# Mutating a minibinder against the DnaJ J domain

Our target is the J domain of the chaperone protein DnaJ from Mesomycoplasma hyopneumoniae.

Target sequence: DFYKILGVEKSASLTEIKKAYRNLVNIYHPDKNTKKSAEEQKQAEAKFKEIQEAYEILSDETKRKQYDKFG

Starting minibinder: MSELERRVRRELVSILRDFLRDNPSISSRDRRSAEELIEVAKSGSPIEQLEKMNEIEDRTERAGPGEPDNRKLIEAIEELFDLLTKLI

Every structure and outcome here comes from a computer prediction, and none has been measured at the bench.

## L50F/D82Y

We begin with the starting design as our template. Its Leu50, on helix 3, rests against the target's Arg22 and Val25, while its Asp82, on helix 4, forms a salt bridge with Lys18. The L50F/D82Y mutant should, by prediction, bind less tightly than the template, so we set it aside. It cannot be placed on the target with confidence. A bulkier ring at 50 may crowd the interface, and tyrosine at 82 gives up the charge that suits lysine.

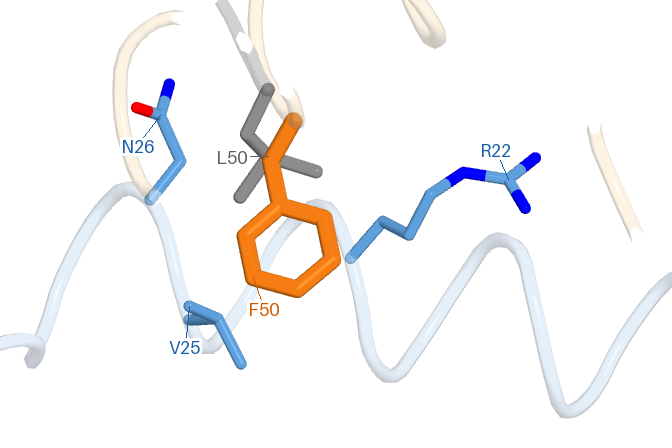
L50F, with the old side chain in gray, the new one in orange, and target residues Arg22, Val25 and Asn26 in blue. Dashes in these pictures mark polar contacts in a single prediction; the text follows the consensus of the predictions, so the two can differ.

## E51D/F81Y

The binder's Glu51 pairs with the target's Lys32, and its Phe81 nestles among Lys18, Tyr21, Arg22 and Tyr55. Relative to the template, E51D/F81Y is predicted to make a poorer binder, and we keep neither mutation. No reliable binding mode emerges. Aspartate may be too short to reach the lysine, or the added hydroxyl may fit badly where the ring sits.

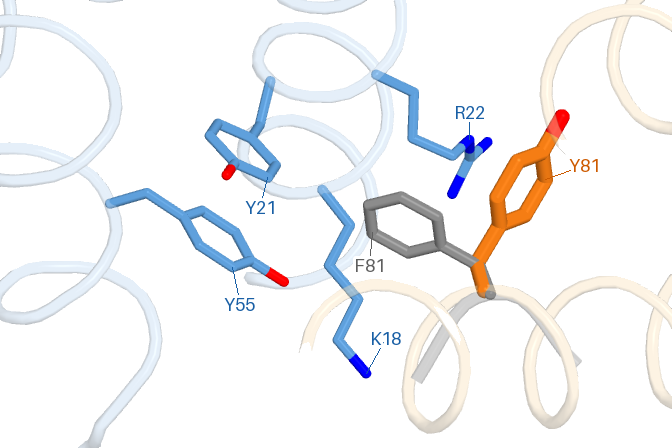
F81Y among the target's Lys18, Tyr21, Arg22 and Tyr55.

## E78D/K86P

On binder helix 4, Glu78 just grazes the target's Thr15, and Lys86 has no lasting partner. Carrying E78D/K86P, the binder is expected to bind better, and this becomes our template. Asp78 forms a salt bridge with the target's Arg22, while the bridge from binder Asp58 to Lys19 disappears. Pro86 makes no steady contact. The new charge pair is a plausible cause, but proline could also reshape the end of the helix.

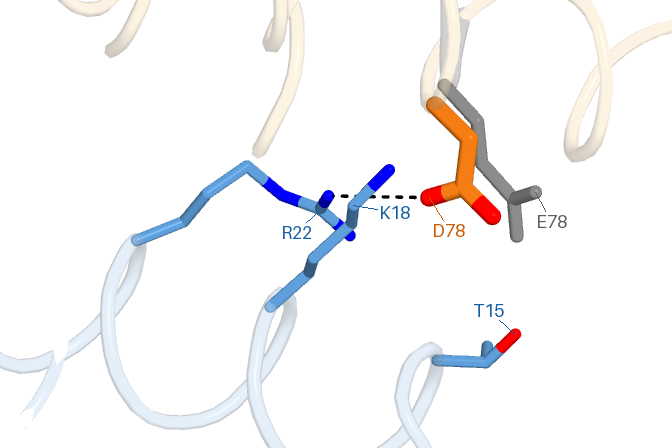
E78D beside the target's Thr15, Lys18 and Arg22.

## N54W/F81W/I88M

Now take binder Asn54, which hydrogen-bonds to the target's Arg22, and Phe81, which lies against Tyr21, Arg22 and Tyr55. The binder's terminal Ile88 touches Phe48 and bonds through its backbone to His29. With N54W/F81W/I88M, predicted binding goes down, and the template stays. The complex becomes uncertain, perhaps because two tryptophans are too much bulk around Arg22, though methionine may contribute.

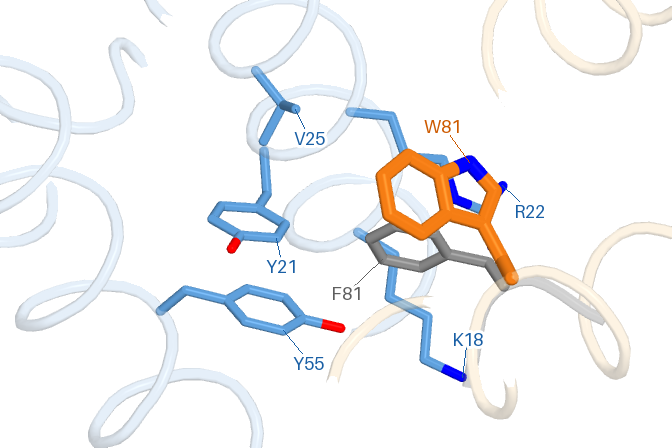
F81W with target residues Lys18, Tyr21, Arg22, Val25 and Tyr55.

## I47M/L50E/F81W

The binder's Ile47 touches the target's His29, Asp31 and Lys32. Its Leu50 covers Arg22 and Val25, and its Phe81 meets Tyr21, Arg22 and Tyr55. The I47M/L50E/F81W mutant is predicted to bind far less tightly than the template, so we drop it. We get no trustworthy arrangement to inspect. A carboxylate beside the nonpolar Val25 could be costly, and tryptophan at 81 is again a suspect, but neither is tested alone.

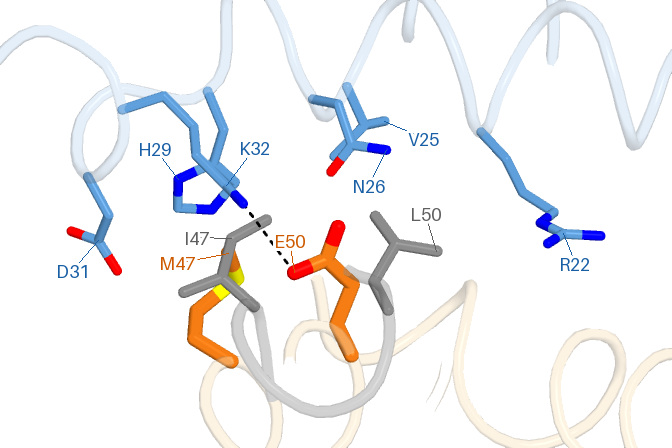
I47M/L50E near the target's Arg22, Val25, His29, Asp31 and Lys32.

## E61D/D78T/D82E

Here the binder's acids Glu61, Asp78 and Asp82 pair with the target's Lys19, Arg22 and Lys18, respectively. E61D/D78T/D82E makes a poorer binder in the prediction, and we leave it behind. Its position on the target is unresolved. Threonine removes a charge, and the other mutations alter reach, which may matter because a salt bridge depends on distance as well as charge.

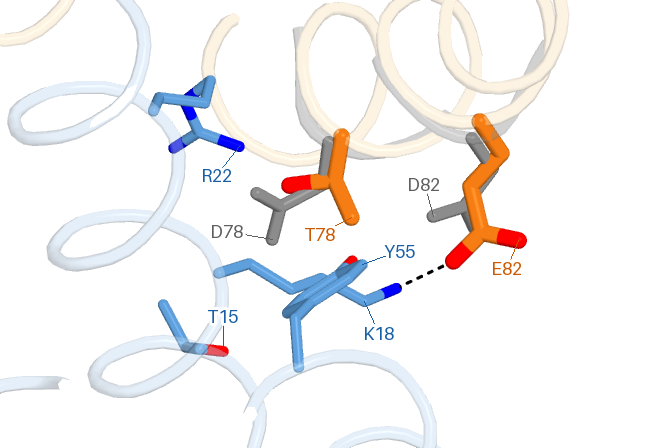
D78T/D82E with the target's Thr15, Lys18, Arg22 and Tyr55.

## I47L/L50A/T60I

Back on binder helix 3, Ile47 meets the target's His29, Asp31 and Lys32, Leu50 meets Arg22 and Val25, and Thr60 has no regular contact. Carrying I47L/L50A/T60I, the binder is predicted to bind far better, and we adopt all three mutations.

Leu47 keeps His29 and Lys32, Ala50 keeps Arg22, and Ile60 remains without a partner. Their neighbours shift too. Binder Met53 now leans on Arg22, and Asn54 settles against the target's Lys19, bonding to that residue's backbone in place of Arg22's. Binder Glu57 stops packing against Lys19. A smaller residue at 50 may let the helix seat differently, although the credit belongs to the set.

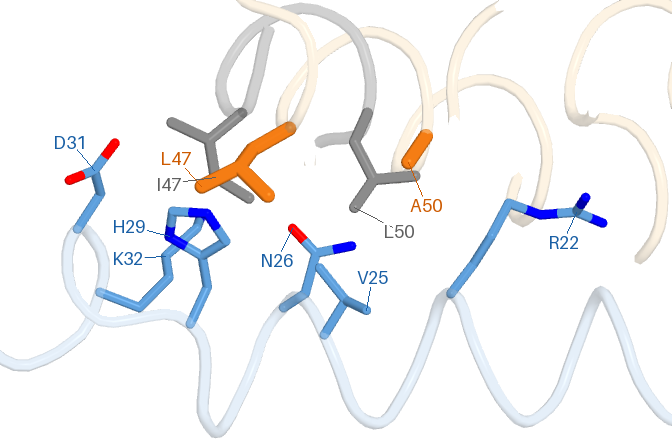
I47L/L50A facing target residues Arg22, Val25, His29, Asp31 and Lys32.

## N54G/I74S

In this template, Asn54 hydrogen-bonds to the target's Arg22, Asn23 and Lys19 backbone, while Ile74 on helix 4 touches Thr15. With N54G/I74S, computed binding falls sharply, so the template stands. No convincing complex forms. Glycine removes the side chain behind those bonds and tends to loosen a helix, while serine offers less nonpolar surface. Either could hurt.

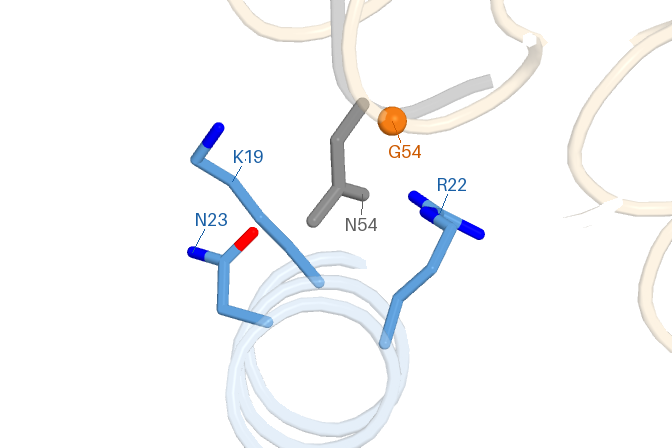
N54G opposite the target's Lys19, Arg22 and Asn23.

## S43H

Ser43 sits on binder helix 2, with no persistent target contact. The S43H mutant is expected to bind about as well as the template, and we retain serine. Histidine finds no partner either, which probably explains the indifference.

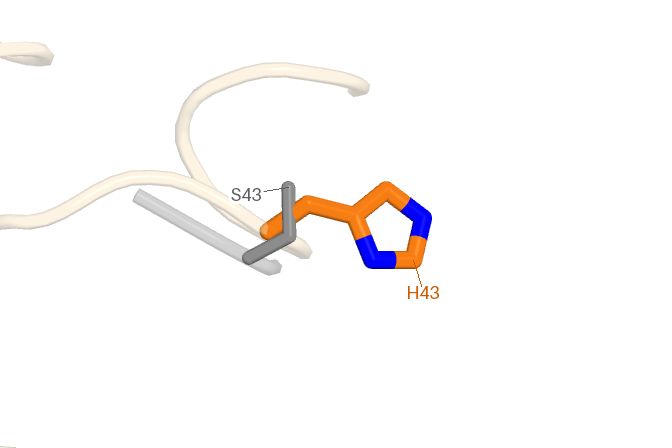
S43H, with no target residue near enough to draw.

## L47K/E61Q

Binder Leu47 lies against the target's His29 and Lys32, and Glu61 pairs with Lys19. Relative to the template, L47K/E61Q is predicted to make a far poorer binder, and we discard it. The docking is unreliable, so we reason from chemistry: lysine brings positive charge close to Lys32, and glutamine cannot keep the salt bridge to Lys19.

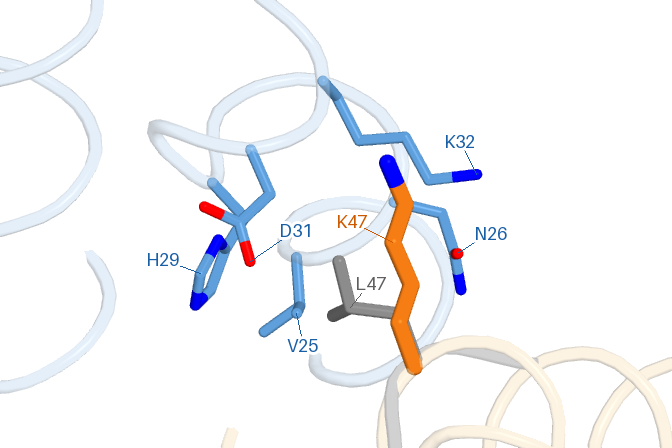
L47K laid onto the earlier design's pose, near the target's Val25, His29, Asp31 and Lys32.

## E57Q

Glu57, on binder helix 3, forms a salt bridge with the target's Arg22. Carrying E57Q, the binder binds better in the prediction, giving us a new template. Gln57 hydrogen-bonds to Arg22 and also rests against Lys19. This mutation stands alone, so we can credit it. A neutral amide apparently suits the space between these basic residues better than an acid does.

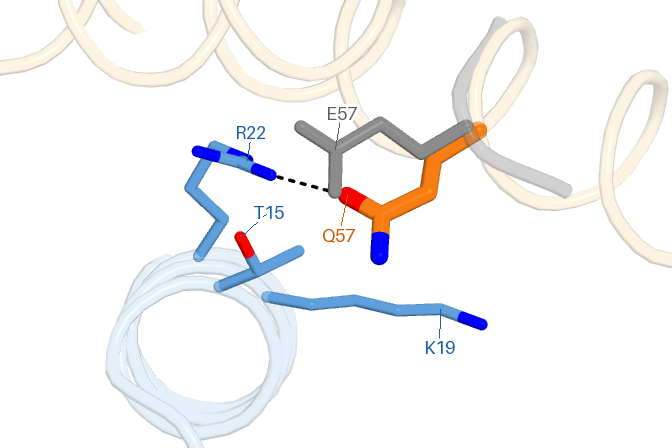
E57Q with the target's Thr15, Lys19 and Arg22.

## N54E/D58E

Binder Asn54 still bonds to the target's Lys19, Arg22 and Asn23, and Asp58 has by now regained its bridge to Lys19. With N54E/D58E, modelled binding drops steeply, and we keep the template. The mutant has no dependable placement. Both side chains grow longer, and the added negative charge presumably cannot make up for disturbing closely fitted polar contacts.

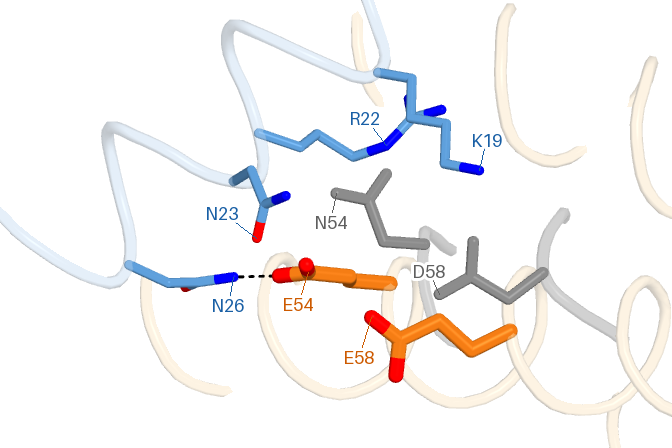
N54E/D58E beside target residues Lys19, Arg22, Asn23 and Asn26.

## R59I

Arg59 is on binder helix 3 but makes no sustained contact with the target. The R59I mutant is predicted to bind less tightly, so arginine stays. Ile59 has no steady partner either, yet binder Asp78 loses its backbone hydrogen bond to the target's Lys18, and Ile88 loses touch with Val25. The local contacts do not explain this.

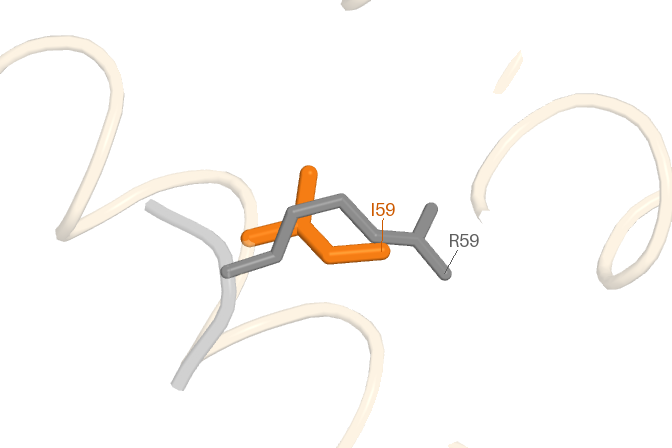
R59I, with no target residue within drawing distance.

## E51K/T85V

The binder's Glu51 lies against the target's Asn26 and pairs with Lys32, while Thr85 on helix 4 only brushes Tyr55. Relative to the template, E51K/T85V is computed to make a better binder, and we carry both forward.

Lys51 gives up the salt bridge and scarcely reaches Asn26, but Val85 now packs against Tyr55. Binder Leu47 gains contact with Val25 and a backbone hydrogen bond to Asn26, and Ile88 picks up Phe48. Improved nonpolar packing may outweigh the lost charge pair, though we cannot separate the two mutations.

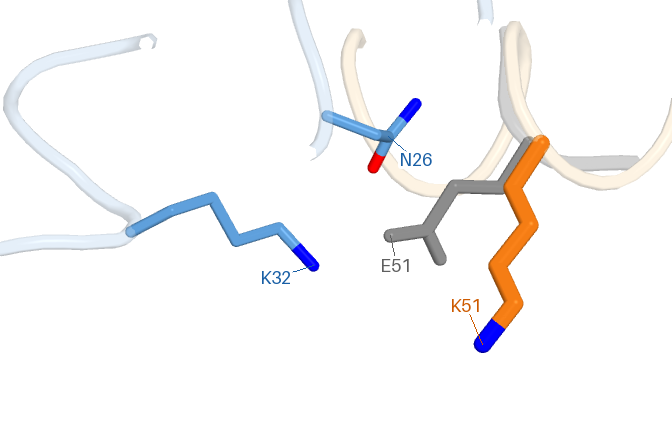
E51K near the target's Asn26 and Lys32.

## L47W/Q57R/E61K

Binder Leu47 now contacts the target's Val25, Asn26, His29 and Lys32. Gln57 engages Lys19 and Arg22, and Glu61 bridges to Lys19. Carrying L47W/Q57R/E61K, the binder is expected to bind far worse, and we pass it over. Its bound position is uncertain. New positive charges facing Lys19 and Arg22 probably repel them, and tryptophan may be too large at 47.

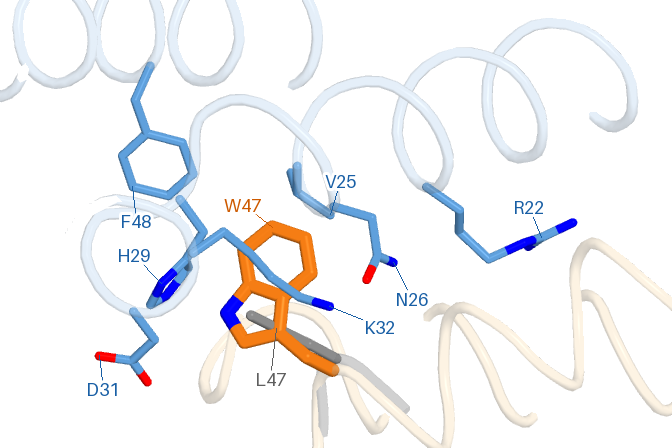
L47W laid onto the earlier design's pose, with target residues including Val25, Asn26, His29 and Lys32.

## A50D/V85L

The binder's Ala50 touches the target's Arg22, and its Val85 touches Tyr55. With A50D/V85L, predicted binding is far below the template's, so neither is kept. There is no credible complex to examine. Aspartate may be hard to bury at 50, even beside an arginine, and leucine may overfill the space at Tyr55.

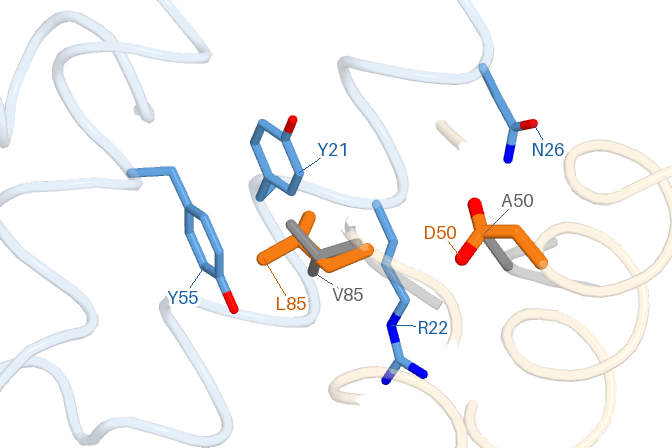
A50D/V85L with the target's Tyr21, Arg22, Asn26 and Tyr55.

## I47L/L50A/E51K/E57Q/T60I/E78D/T85V/K86P

Together, the retained mutations give our best design, which has a confidently modelled interface and is predicted to bind far better than the start.

Final sequence: MSELERRVRRELVSILRDFLRDNPSISSRDRRSAEELIEVAKSGSPLEQAKKMNEIQDRIERAGPGEPDNRKLIEAIDELFDLLVPLI

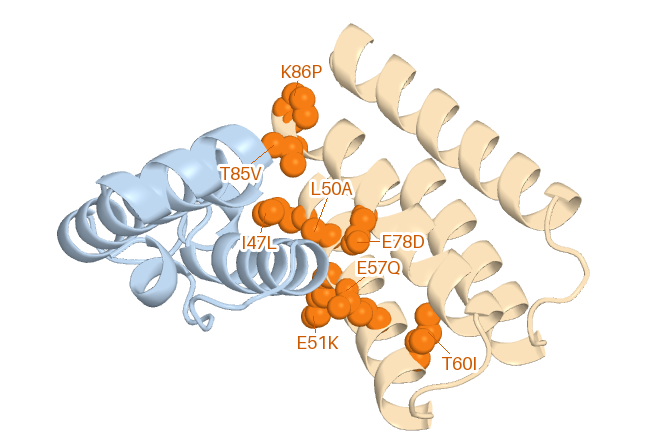
The final complex, with the target in pale blue, the binder in pale orange, and side chains that differ from the start as orange spheres.

So what does this target want? The predictions favor a binder whose helices 3 and 4 surround the target's basic Lys18, Lys19 and Arg22. Acids at binder positions 58 and 61 pair with Lys19, and one at 82 pairs with Lys18. Binder Asp78 ends up hydrogen-bonding to Thr15 and, through a backbone bond, to Lys18. Between Lys19 and Arg22, the favored binder residues are neutral amides, Asn54 and Gln57, with the cleanest evidence at 57.

Around these, the predictions favor nonpolar side chains of fitting size. The binder offers Leu47 to Val25, His29 and Lys32, Ala50 and Met53 to Arg22, Phe81 to the patch around Tyr21 and Tyr55, Val85 to Tyr55, and Ile88 to Val25 and Phe48.

They disfavor mutants with bulkier rings at 47, 50, 54 or 81, acids at 50 or 54, glycine at 54, or positive charge at 47, 57 or 61, although those warnings all come from combined mutations. They also favor keeping the binder's Arg59 over isoleucine, even though it has no steady hold on the target.